# Swaps in an antibody Fv against a helix-turn-helix protein

The target is a helix-turn-helix protein from Sphingobacteriaceae, possibly one domain of it: MAKKEKKEPIYRIGAILAEQGVKKEVFAGLVGVNSGTVSEWINHKGYPEASRLPKIAEVLNVNRQLLLIETKPKEGKSPAQIKTEEKETR

The starting Fv, numbered sequentially along each chain: VH: QVQLQESGPGLVKPSETLSLTCTVSGFSISKTSWSWIRQPPGKGLEWIGYITSSGRTNFHSPLKSRVTISVDTSKNQFSLKLSSVTAADTAVYYCAKDYSYYNIAGRKLLGFDYWGQGTLVTVSS VL: DIQMTQSPSSLSASVGDRVTITCRASENINNFLAWYQQKQGKAPKLLLYAVTVLGDGVPSRFSGSGSGTDYTLTISSLQPEDFATYFCQHSYTNQLTFGQGTKLEIK

Backbone model:
């Protein structure tokens, strides 16, 4: 049985479960998945299907966007910023 | 260990008030809500209502006008009064501990994890 | 109010049999479903909650499944101590209701 590789963290489901004190098994039962699947989500070894996000948000009573890990954009300039700077310099 | 014990009269006359007390040990009554459930002899289970430690109640709609549930946190007890009883109120009465999960909106009930042994209340002349 | 209808109302089975009991809600209860076992003359005991989660000390031969309006309790291999009455119960709304019960008897 091959170990699943850790994936880029996208969802903060595990953090929300811990913050609220919701047991993994209860969450799994209410969402309609097995506990192993929830373990994969928590450990960033799998992602929930997008179609499950409304139910997940309902069980946790959070806005859907709060299921996502906040990130900052990479430092750099957009094409529009580059075009504006080119006009300003000559 | 969590234990619940019903107490009160086993015989009540028609039109009078059925009154029961549940004594809770091994768990603080203030930490969850508590329910009364009854079972007429040879029949199924009927939820009567619950009370939270803050005194908020919710009752089975057909019984609502006759039911009072109260809590006494100092004695770790909660109580049931059912007024204007008839023979149809003859049943085994159970007290039970609500089991819940919590989210930001509050408590969500999942079931009843601890029950008293039950006490038969007979409504008869 | 959400009505819970169990099927069958009674059932005869032998030790070692696989048994299924169904519970149908009159409307979606969103997996807020528990099962109880009640032996003659005793209080009900919580078997399962949130459809699939075993109560404390409940043997793994008990399992639950379902969603929406249709739920199932399964006993994979009956033991002598499993002969009892079984109830489902929803907690989706503030009007909690039980199924009428399923009596499991020895064949």
């Amino acid at each position: 049985m091959a170990k699943k590789e850790k994936k880029e963290p996208i969802y903060r489901i595990g953090a929300i479960l811990a913050e609220q004190g919701v047991k993994k098994e209860v969450f799994a039962g209410l969402v309609g998945v097995n506990s192993g699947t929830v373990s994969e989500w928590i450990n960033h070894k799998g992602y929930p299907e997008a179609s499950r996000l409304p139910k997940i948000a309902e069980v946790l009573n959070v806005n859907r966007q709060l299921l996502l890990i906040e990130t900052k954009p990479k430092e750099g300039k957009s094409p529009a910023q580059i075009k504006t700077e080119e006009k300003e310099t000559r | 260990q969590v234990q619940l014990q019903e107490s009160g009269p086993g015989l009540v006359k028609p039109s009078e008030t059925l009154s029961l007390t549940c004594t809770v040990s091994g768990f603080s009554i203030s930490k969850t809500s508590w329910s009364w459930i009854r079972q007429p002899p040879g029949k199924g289970l009927e939820w009567i209502g619950y009370i939270t430690s803050s005194g908020r109640t919710n009752f089975h709609s057909p019984l609502k006008s006759r039911v009072t549930i109260s809590v006494d946190t100092s004695k770790n007890q909660f109580s049931l009064k059912l007024s204007s009883v008839t023979a149809a109120d003859t049943a085994v009465y159970y007290c039970a501990k609500d089991y819940s999960y919590y989210n930001i909106a509050g408590r969500k009930l999942l079931g009843f994890d601890y029950w008293g042994q039950g006490t038969l209340v007979t409504v008869s002349s | 109010d959400i009505q819970m209808t169990q099927s069958p109302s009674s059932l005869s089975a032998s030790v070692g049999d696989r048994v299924t009991i169904t519970c149908r809600a009159s409307e979606n209860i969103n997996n807020f479903l528990a099962w109880y076992q009640q032996k003659q003359g005793k209080a009900p005991k919580l078997l399962l909650y949130a459809v699939t989660v075993l109560g404390d000390g409940v043997p793994s031969r008990f399992s639950g499944s379902g969603s929406g309006t249709d739920y199932t309790l399964t006993i994979s291999s009956l033991q002598p101590e499993d002969f009892a009455t079984y109830f489902c119960q929803h907690s989706y709304t503030n009007q909690l209701t039980f199924g009428q019960g399923t009596k499991l008897e020895i064949k």

All structures and binding outcomes here are computed predictions, not measurements.

1. Q: Would I regret ordering heavy-chain Y99E and Y102F? A: No, predicted binding improves, and both swaps carry forward. In CDR-H3, position 99 loses its hydrogen bond to target K23, while F102, like the tyrosine, only grazes target Q20 and V22. These contacts do not explain the gain.

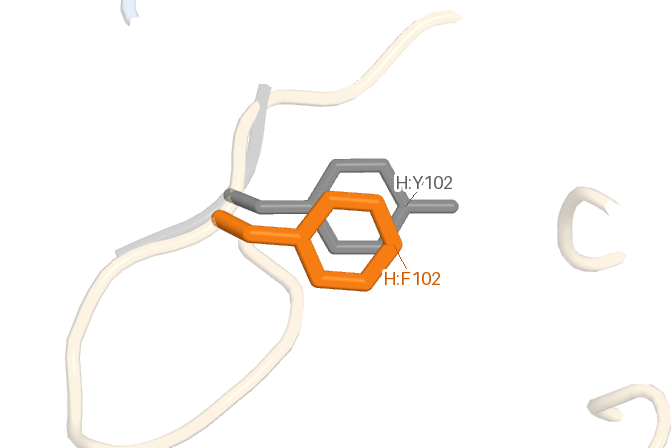
Heavy-chain Y102F, with the old side chain gray and the new orange; target residues, blue elsewhere, are too distant to draw. Each close-up shows one of several predicted models, with close polar atoms joined by dashes; the text follows the consensus of the predictions, so the two can differ.

2. Q: What is the predicted effect of heavy-chain A105L with light-chain F32Q and V53Y? A: Strongly negative. The original residues rest against target N61, L30 and E25/V26, respectively. The variant cannot be placed reliably on the target, and no single swap can be blamed.

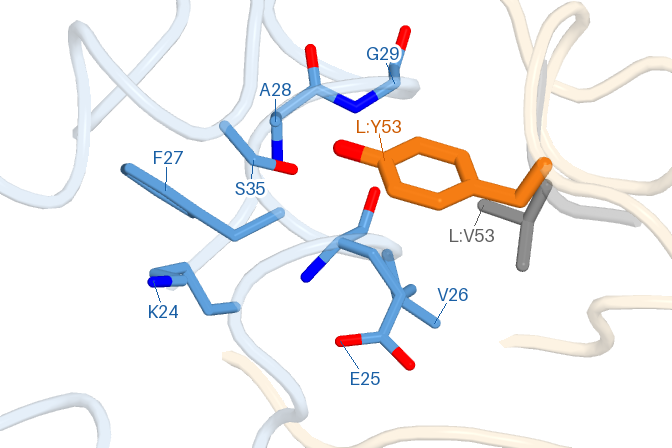
Light-chain V53Y, overlaid on the earlier pose, near target E25, V26 and G29.

3. Q: How does heavy-chain N103D with light-chain N30D and N31V compare with the best design so far? A: It falls far short in predicted affinity, with no dependable pose. Previously, heavy-chain N103 hydrogen-bonds to the target backbone at V59, light-chain N31 does so at G29 and L30, and the light-chain N30 backbone bonds to target K55. Aspartate and valine lack asparagine's side-chain donor, which may matter.

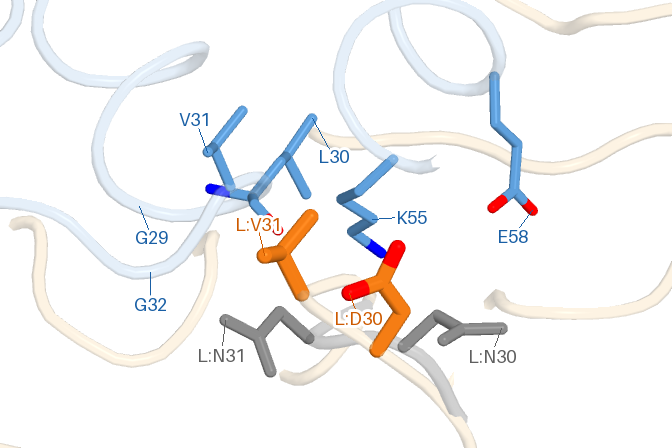
Light-chain N31V and N30D, overlaid on the earlier pose, near target G29, L30 and K55.

4. Q: Would heavy-chain Y101F and L110Y mature affinity? A: No, they erode predicted affinity. Lacking the hydroxyl, F101 loses the hydrogen bond to the target V59 backbone and lies against target Q20 and V22. Heavy-chain N103 loses its bond to that backbone too. Y110 keeps the leucine's contacts with target V26 and L30, so the lost bonds seem the likelier cause.

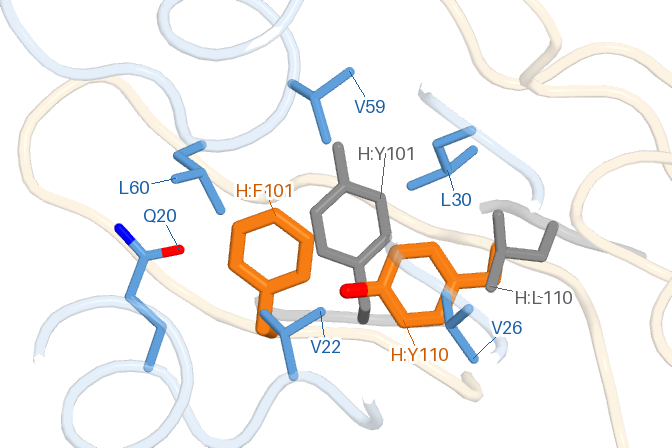
Heavy-chain Y101F and L110Y, with target V22, V26, L30 and V59.

5. Q: Would I regret ordering heavy-chain Y101G and L110V? A: No, modelled binding improves, and both swaps stay. These smaller CDR-H3 residues only brush the target, and heavy-chain N103 loses its contacts. However, heavy-chain E99 gains a salt bridge to target K23, and heavy-chain F102 settles against target V22 and L30. Removing bulk may let the loop seat differently.

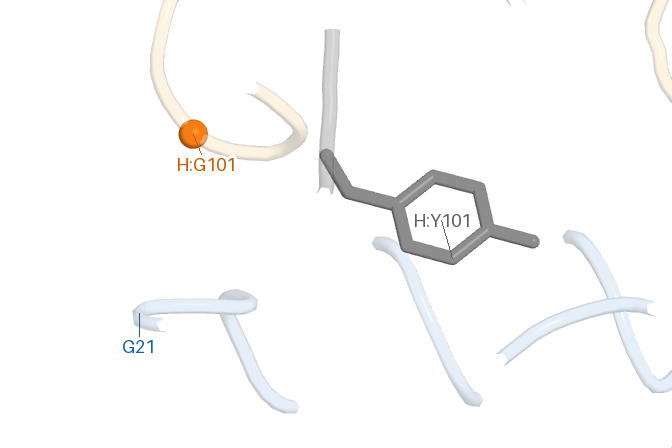
Heavy-chain Y101G near target G21, with the old binder overlaid on the new pose.

6. Q: What is the predicted effect of heavy-chain F102W and I104V with light-chain Y92F? A: Negative. W102 adds contact with target V26, but the shorter V104 lets go of target Q20, and F92 lacks the hydroxyl that bonds to target E58. Those losses may outweigh a new salt bridge from heavy-chain K108 to that glutamate.

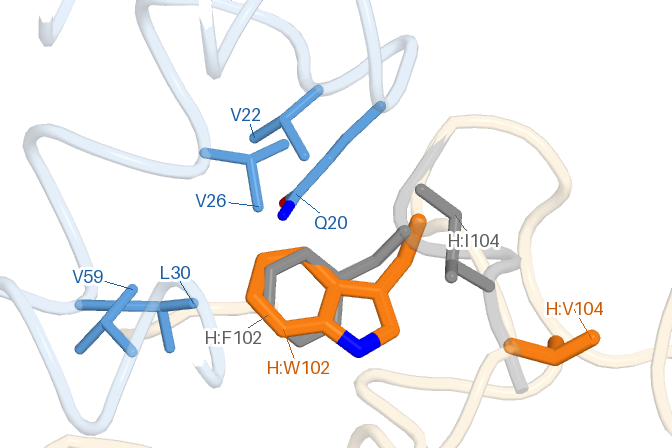
Heavy-chain F102W and I104V, with target Q20, V22, V26 and L30.

7. Q: How does heavy-chain R56K and G101P plus light-chain F32Y compare with the best design so far? A: It comes out ahead in predicted affinity, and all three swaps carry forward. P101 rests on target G21, Y32 retains contact with target L30, and position 56 still makes no lasting contact. Heavy-chain R107 gains packing against target V22 as heavy-chain F102 loses its hydrophobic contacts. Proline may stiffen the loop helpfully, but its contribution is not isolated.

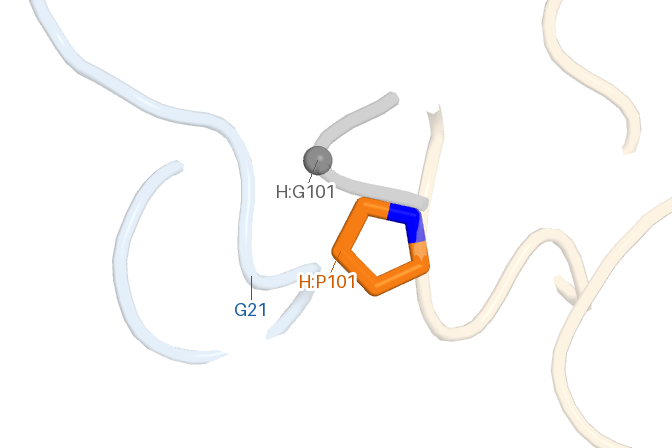
Heavy-chain G101P near target G21, with the old binder overlaid on the new pose.

8. Q: Would heavy-chain P101Y with light-chain Y49F and A50I count as affinity-maturing? A: No, predicted affinity drops sharply. Y101 reaches target V22, V26 and L30, while both light-chain positions lose their packing against target V26. The pose shifts, breaking the heavy chain's salt bridge to target K23 and its backbone bonds to target N61. Added bulk may displace the binder.

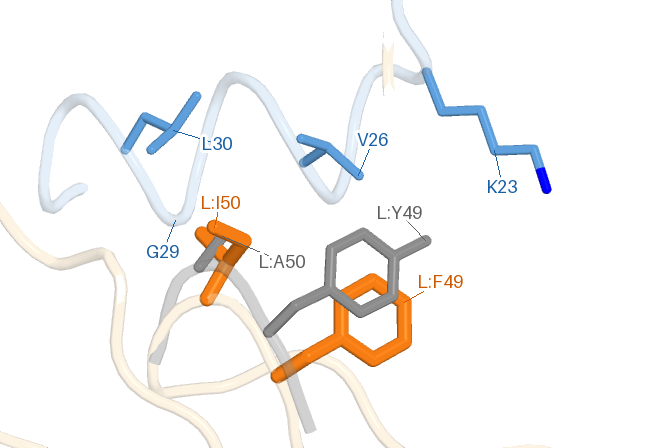
Light-chain A50I and Y49F, with target K23, V26, G29 and L30.

9. Q: Are light-chain N31I and Y49R swaps I would regret ordering? A: Probably; predicted binding gets much worse, and no trustworthy pose emerges. Isoleucine cannot reproduce N31's hydrogen bond to the target G29 backbone, and arginine puts charge where framework Y49 meets hydrophobic target V26. Either could be responsible.

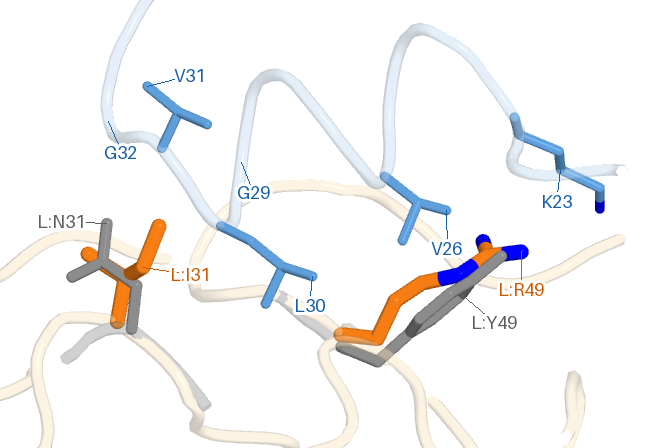
Light-chain N31I and Y49R, overlaid on the earlier pose, near target V26, G29 and L30.

10. Q: What is the computed effect of heavy-chain R107S with light-chain N31Q and Y32V? A: Strongly negative, leaving the pose uncertain. R107 hydrogen-bonds to target Q20 and lies against target V22 and L60, a span serine is probably too short to cover. The light-chain swaps also alter two residues touching target L30.

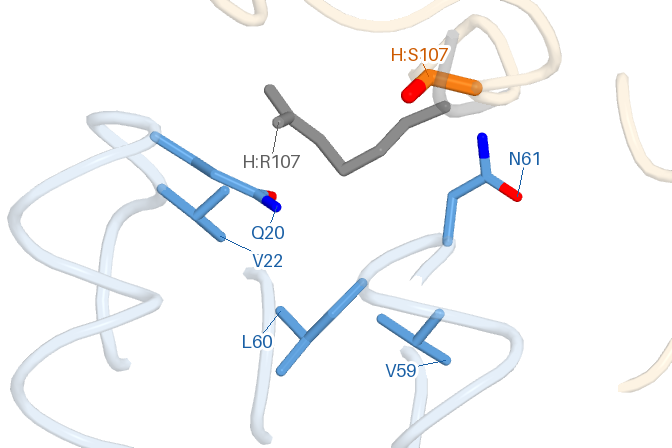
Heavy-chain R107S, overlaid on the earlier pose, near target Q20, V22 and L60.

11. Q: How does the design with heavy-chain P101G, A105M and K108D compare with the best so far? A: It falls far short in predicted affinity. G101 gains a backbone bond to target K23, but M105 loses alanine's contacts with target Q20 and N61. D108 loses the salt bridge to target E58, as expected from reversing its charge.

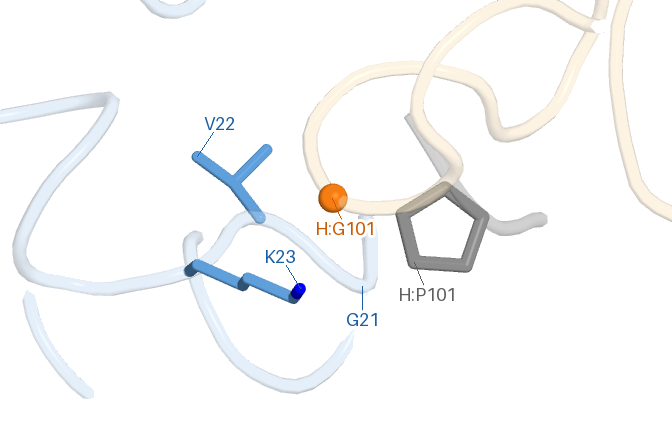
Heavy-chain P101G near target G21, V22 and K23, with the old binder overlaid on the new pose.

12. Q: Would heavy-chain E99L and K108F mature affinity? A: No, they severely erode modelled affinity. Uncharged side chains cannot keep the salt bridges to target K23 and E58. CDR-H3 also loses hydrogen bonds to target Q20 and N61, suggesting that the charge pairs help position the loop.

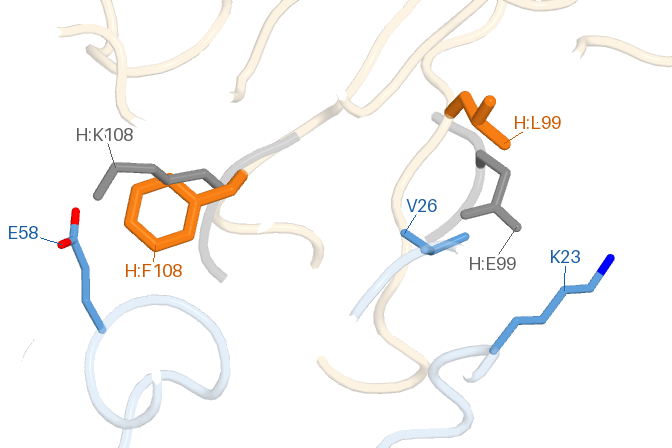
Heavy-chain E99L and K108F, with target K23, V26 and E58.

13. Q: Would I regret ordering light-chain Y32F and Y49D? A: Probably; predicted binding is far weaker. F32 still meets target L30 and adds target V59, but D49 scarcely reaches target V26, and the heavy-chain backbone bonds to target N61 disappear. A short, charged aspartate is probably a poor partner for valine.

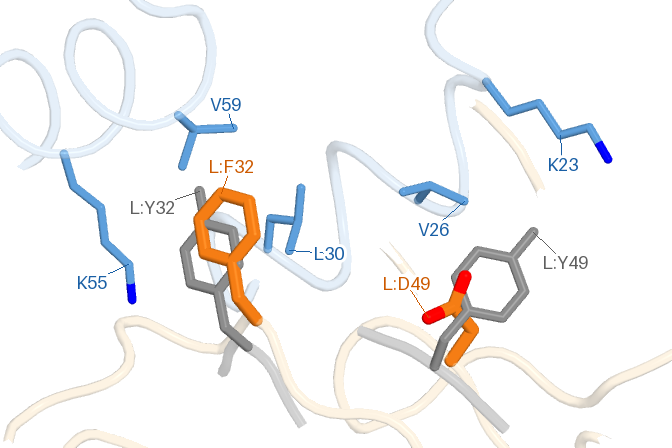
Light-chain Y32F and Y49D, with target V26, L30 and V59.

14. Q: What is the predicted effect of heavy-chain E99R and V110R? A: Strongly negative. R99 puts positive charge beside target K23, likely turning attraction into repulsion. R110 loses valine's faint contact with target L30, and the pose moves.

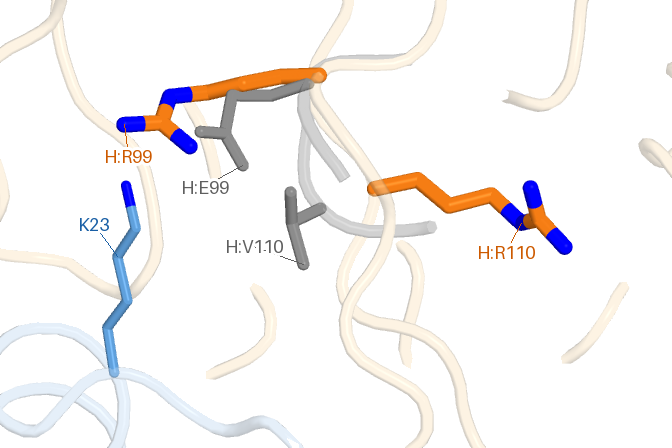
Heavy-chain E99R and V110R with target K23, the old binder overlaid on the new pose.

15. Q: How does heavy-chain E99R with light-chain Y49T compare with the best design so far? A: It trails far behind in predicted affinity. R99 again replaces the salt bridge with a like charge near target K23, while the small T49 only skims target V26, which tyrosine lies against.

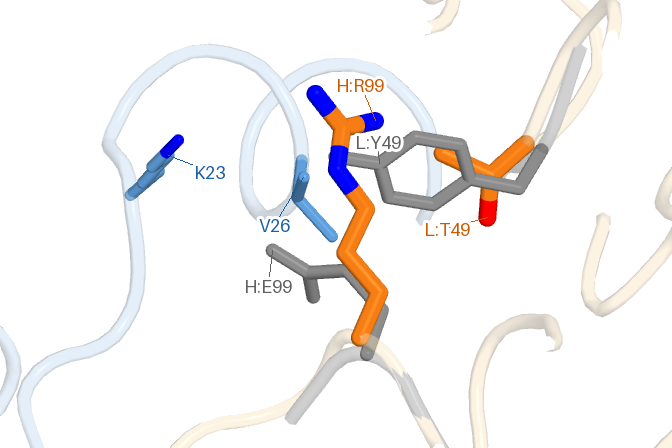
Heavy-chain E99R and light-chain Y49T, with target K23 and V26.

16. Q: Would heavy-chain R107L and V110D count as affinity-maturing? A: No, computed affinity falls steeply. L107 keeps none of arginine's contacts with target Q20, V22 and L60, so hydrophobicity alone seems insufficient. D110 trades a slight touch of target L30 for one of target V26, placing charge by a nonpolar surface.

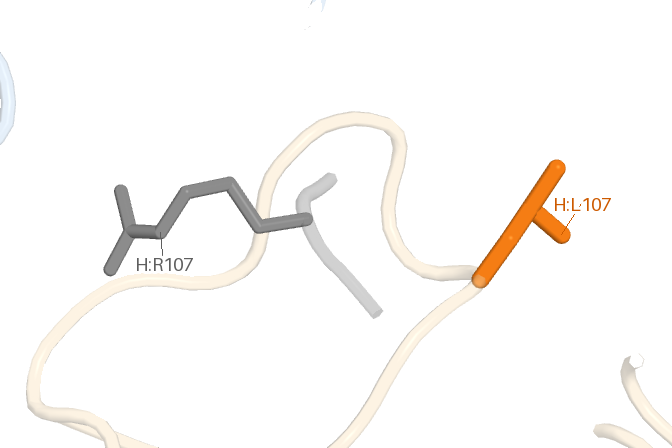
Heavy-chain R107L, with the old binder overlaid on the new pose and no target residue near enough to draw.

Design 7 is the best overall and is predicted to bind far better than the start, with a confidently modelled interface. It carries heavy-chain R56K, Y99E, Y101P, Y102F and L110V, plus light-chain F32Y.

Its sequence: VH: QVQLQESGPGLVKPSETLSLTCTVSGFSISKTSWSWIRQPPGKGLEWIGYITSSGKTNFHSPLKSRVTISVDTSKNQFSLKLSSVTAADTAVYYCAKDESPFNIAGRKLVGFDYWGQGTLVTVSS VL: DIQMTQSPSSLSASVGDRVTITCRASENINNYLAWYQQKQGKAPKLLLYAVTVLGDGVPSRFSGSGSGTDYTLTISSLQPEDFATYFCQHSYTNQLTFGQGTKLEIK

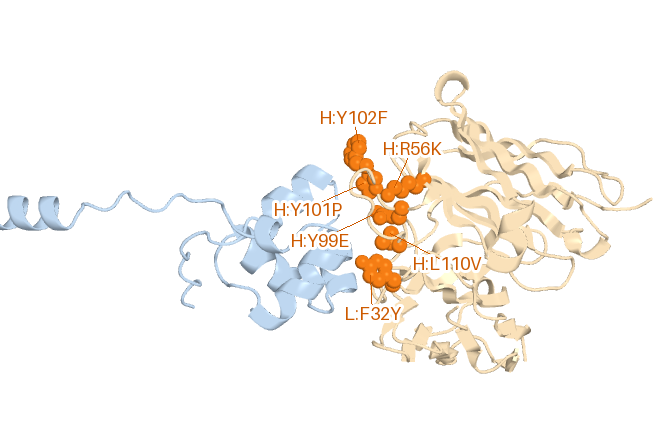
The final complex, with the target pale blue, the binder pale orange and side chains that differ from the start as orange spheres.

The predictions favor a CDR-H3 with complementary charges: acidic heavy-chain E99 for target K23, and basic heavy-chain K108 for target E58. They also favor the long heavy-chain R107 across target Q20, V22 and L60, and small heavy-chain A105 and G106, whose backbones bond to target N61. Compact residues appear to suit heavy-chain 101 and 110.

On the light chain, they favor aromatic Y32 and Y49 and small A50 and V53 around the target's hydrophobic V26 and L30. Light-chain N31 supplies a hydrogen bond to the target G29 backbone, and light-chain Y92 supplies one to target E58.

The predictions argue against removing or reversing the salt-bridging charges, shortening heavy-chain R107, putting charge against target V26, or replacing light-chain N31, which always accompanies an unreliable pose. Because every variant combines swaps, these preferences for individual positions remain inferences.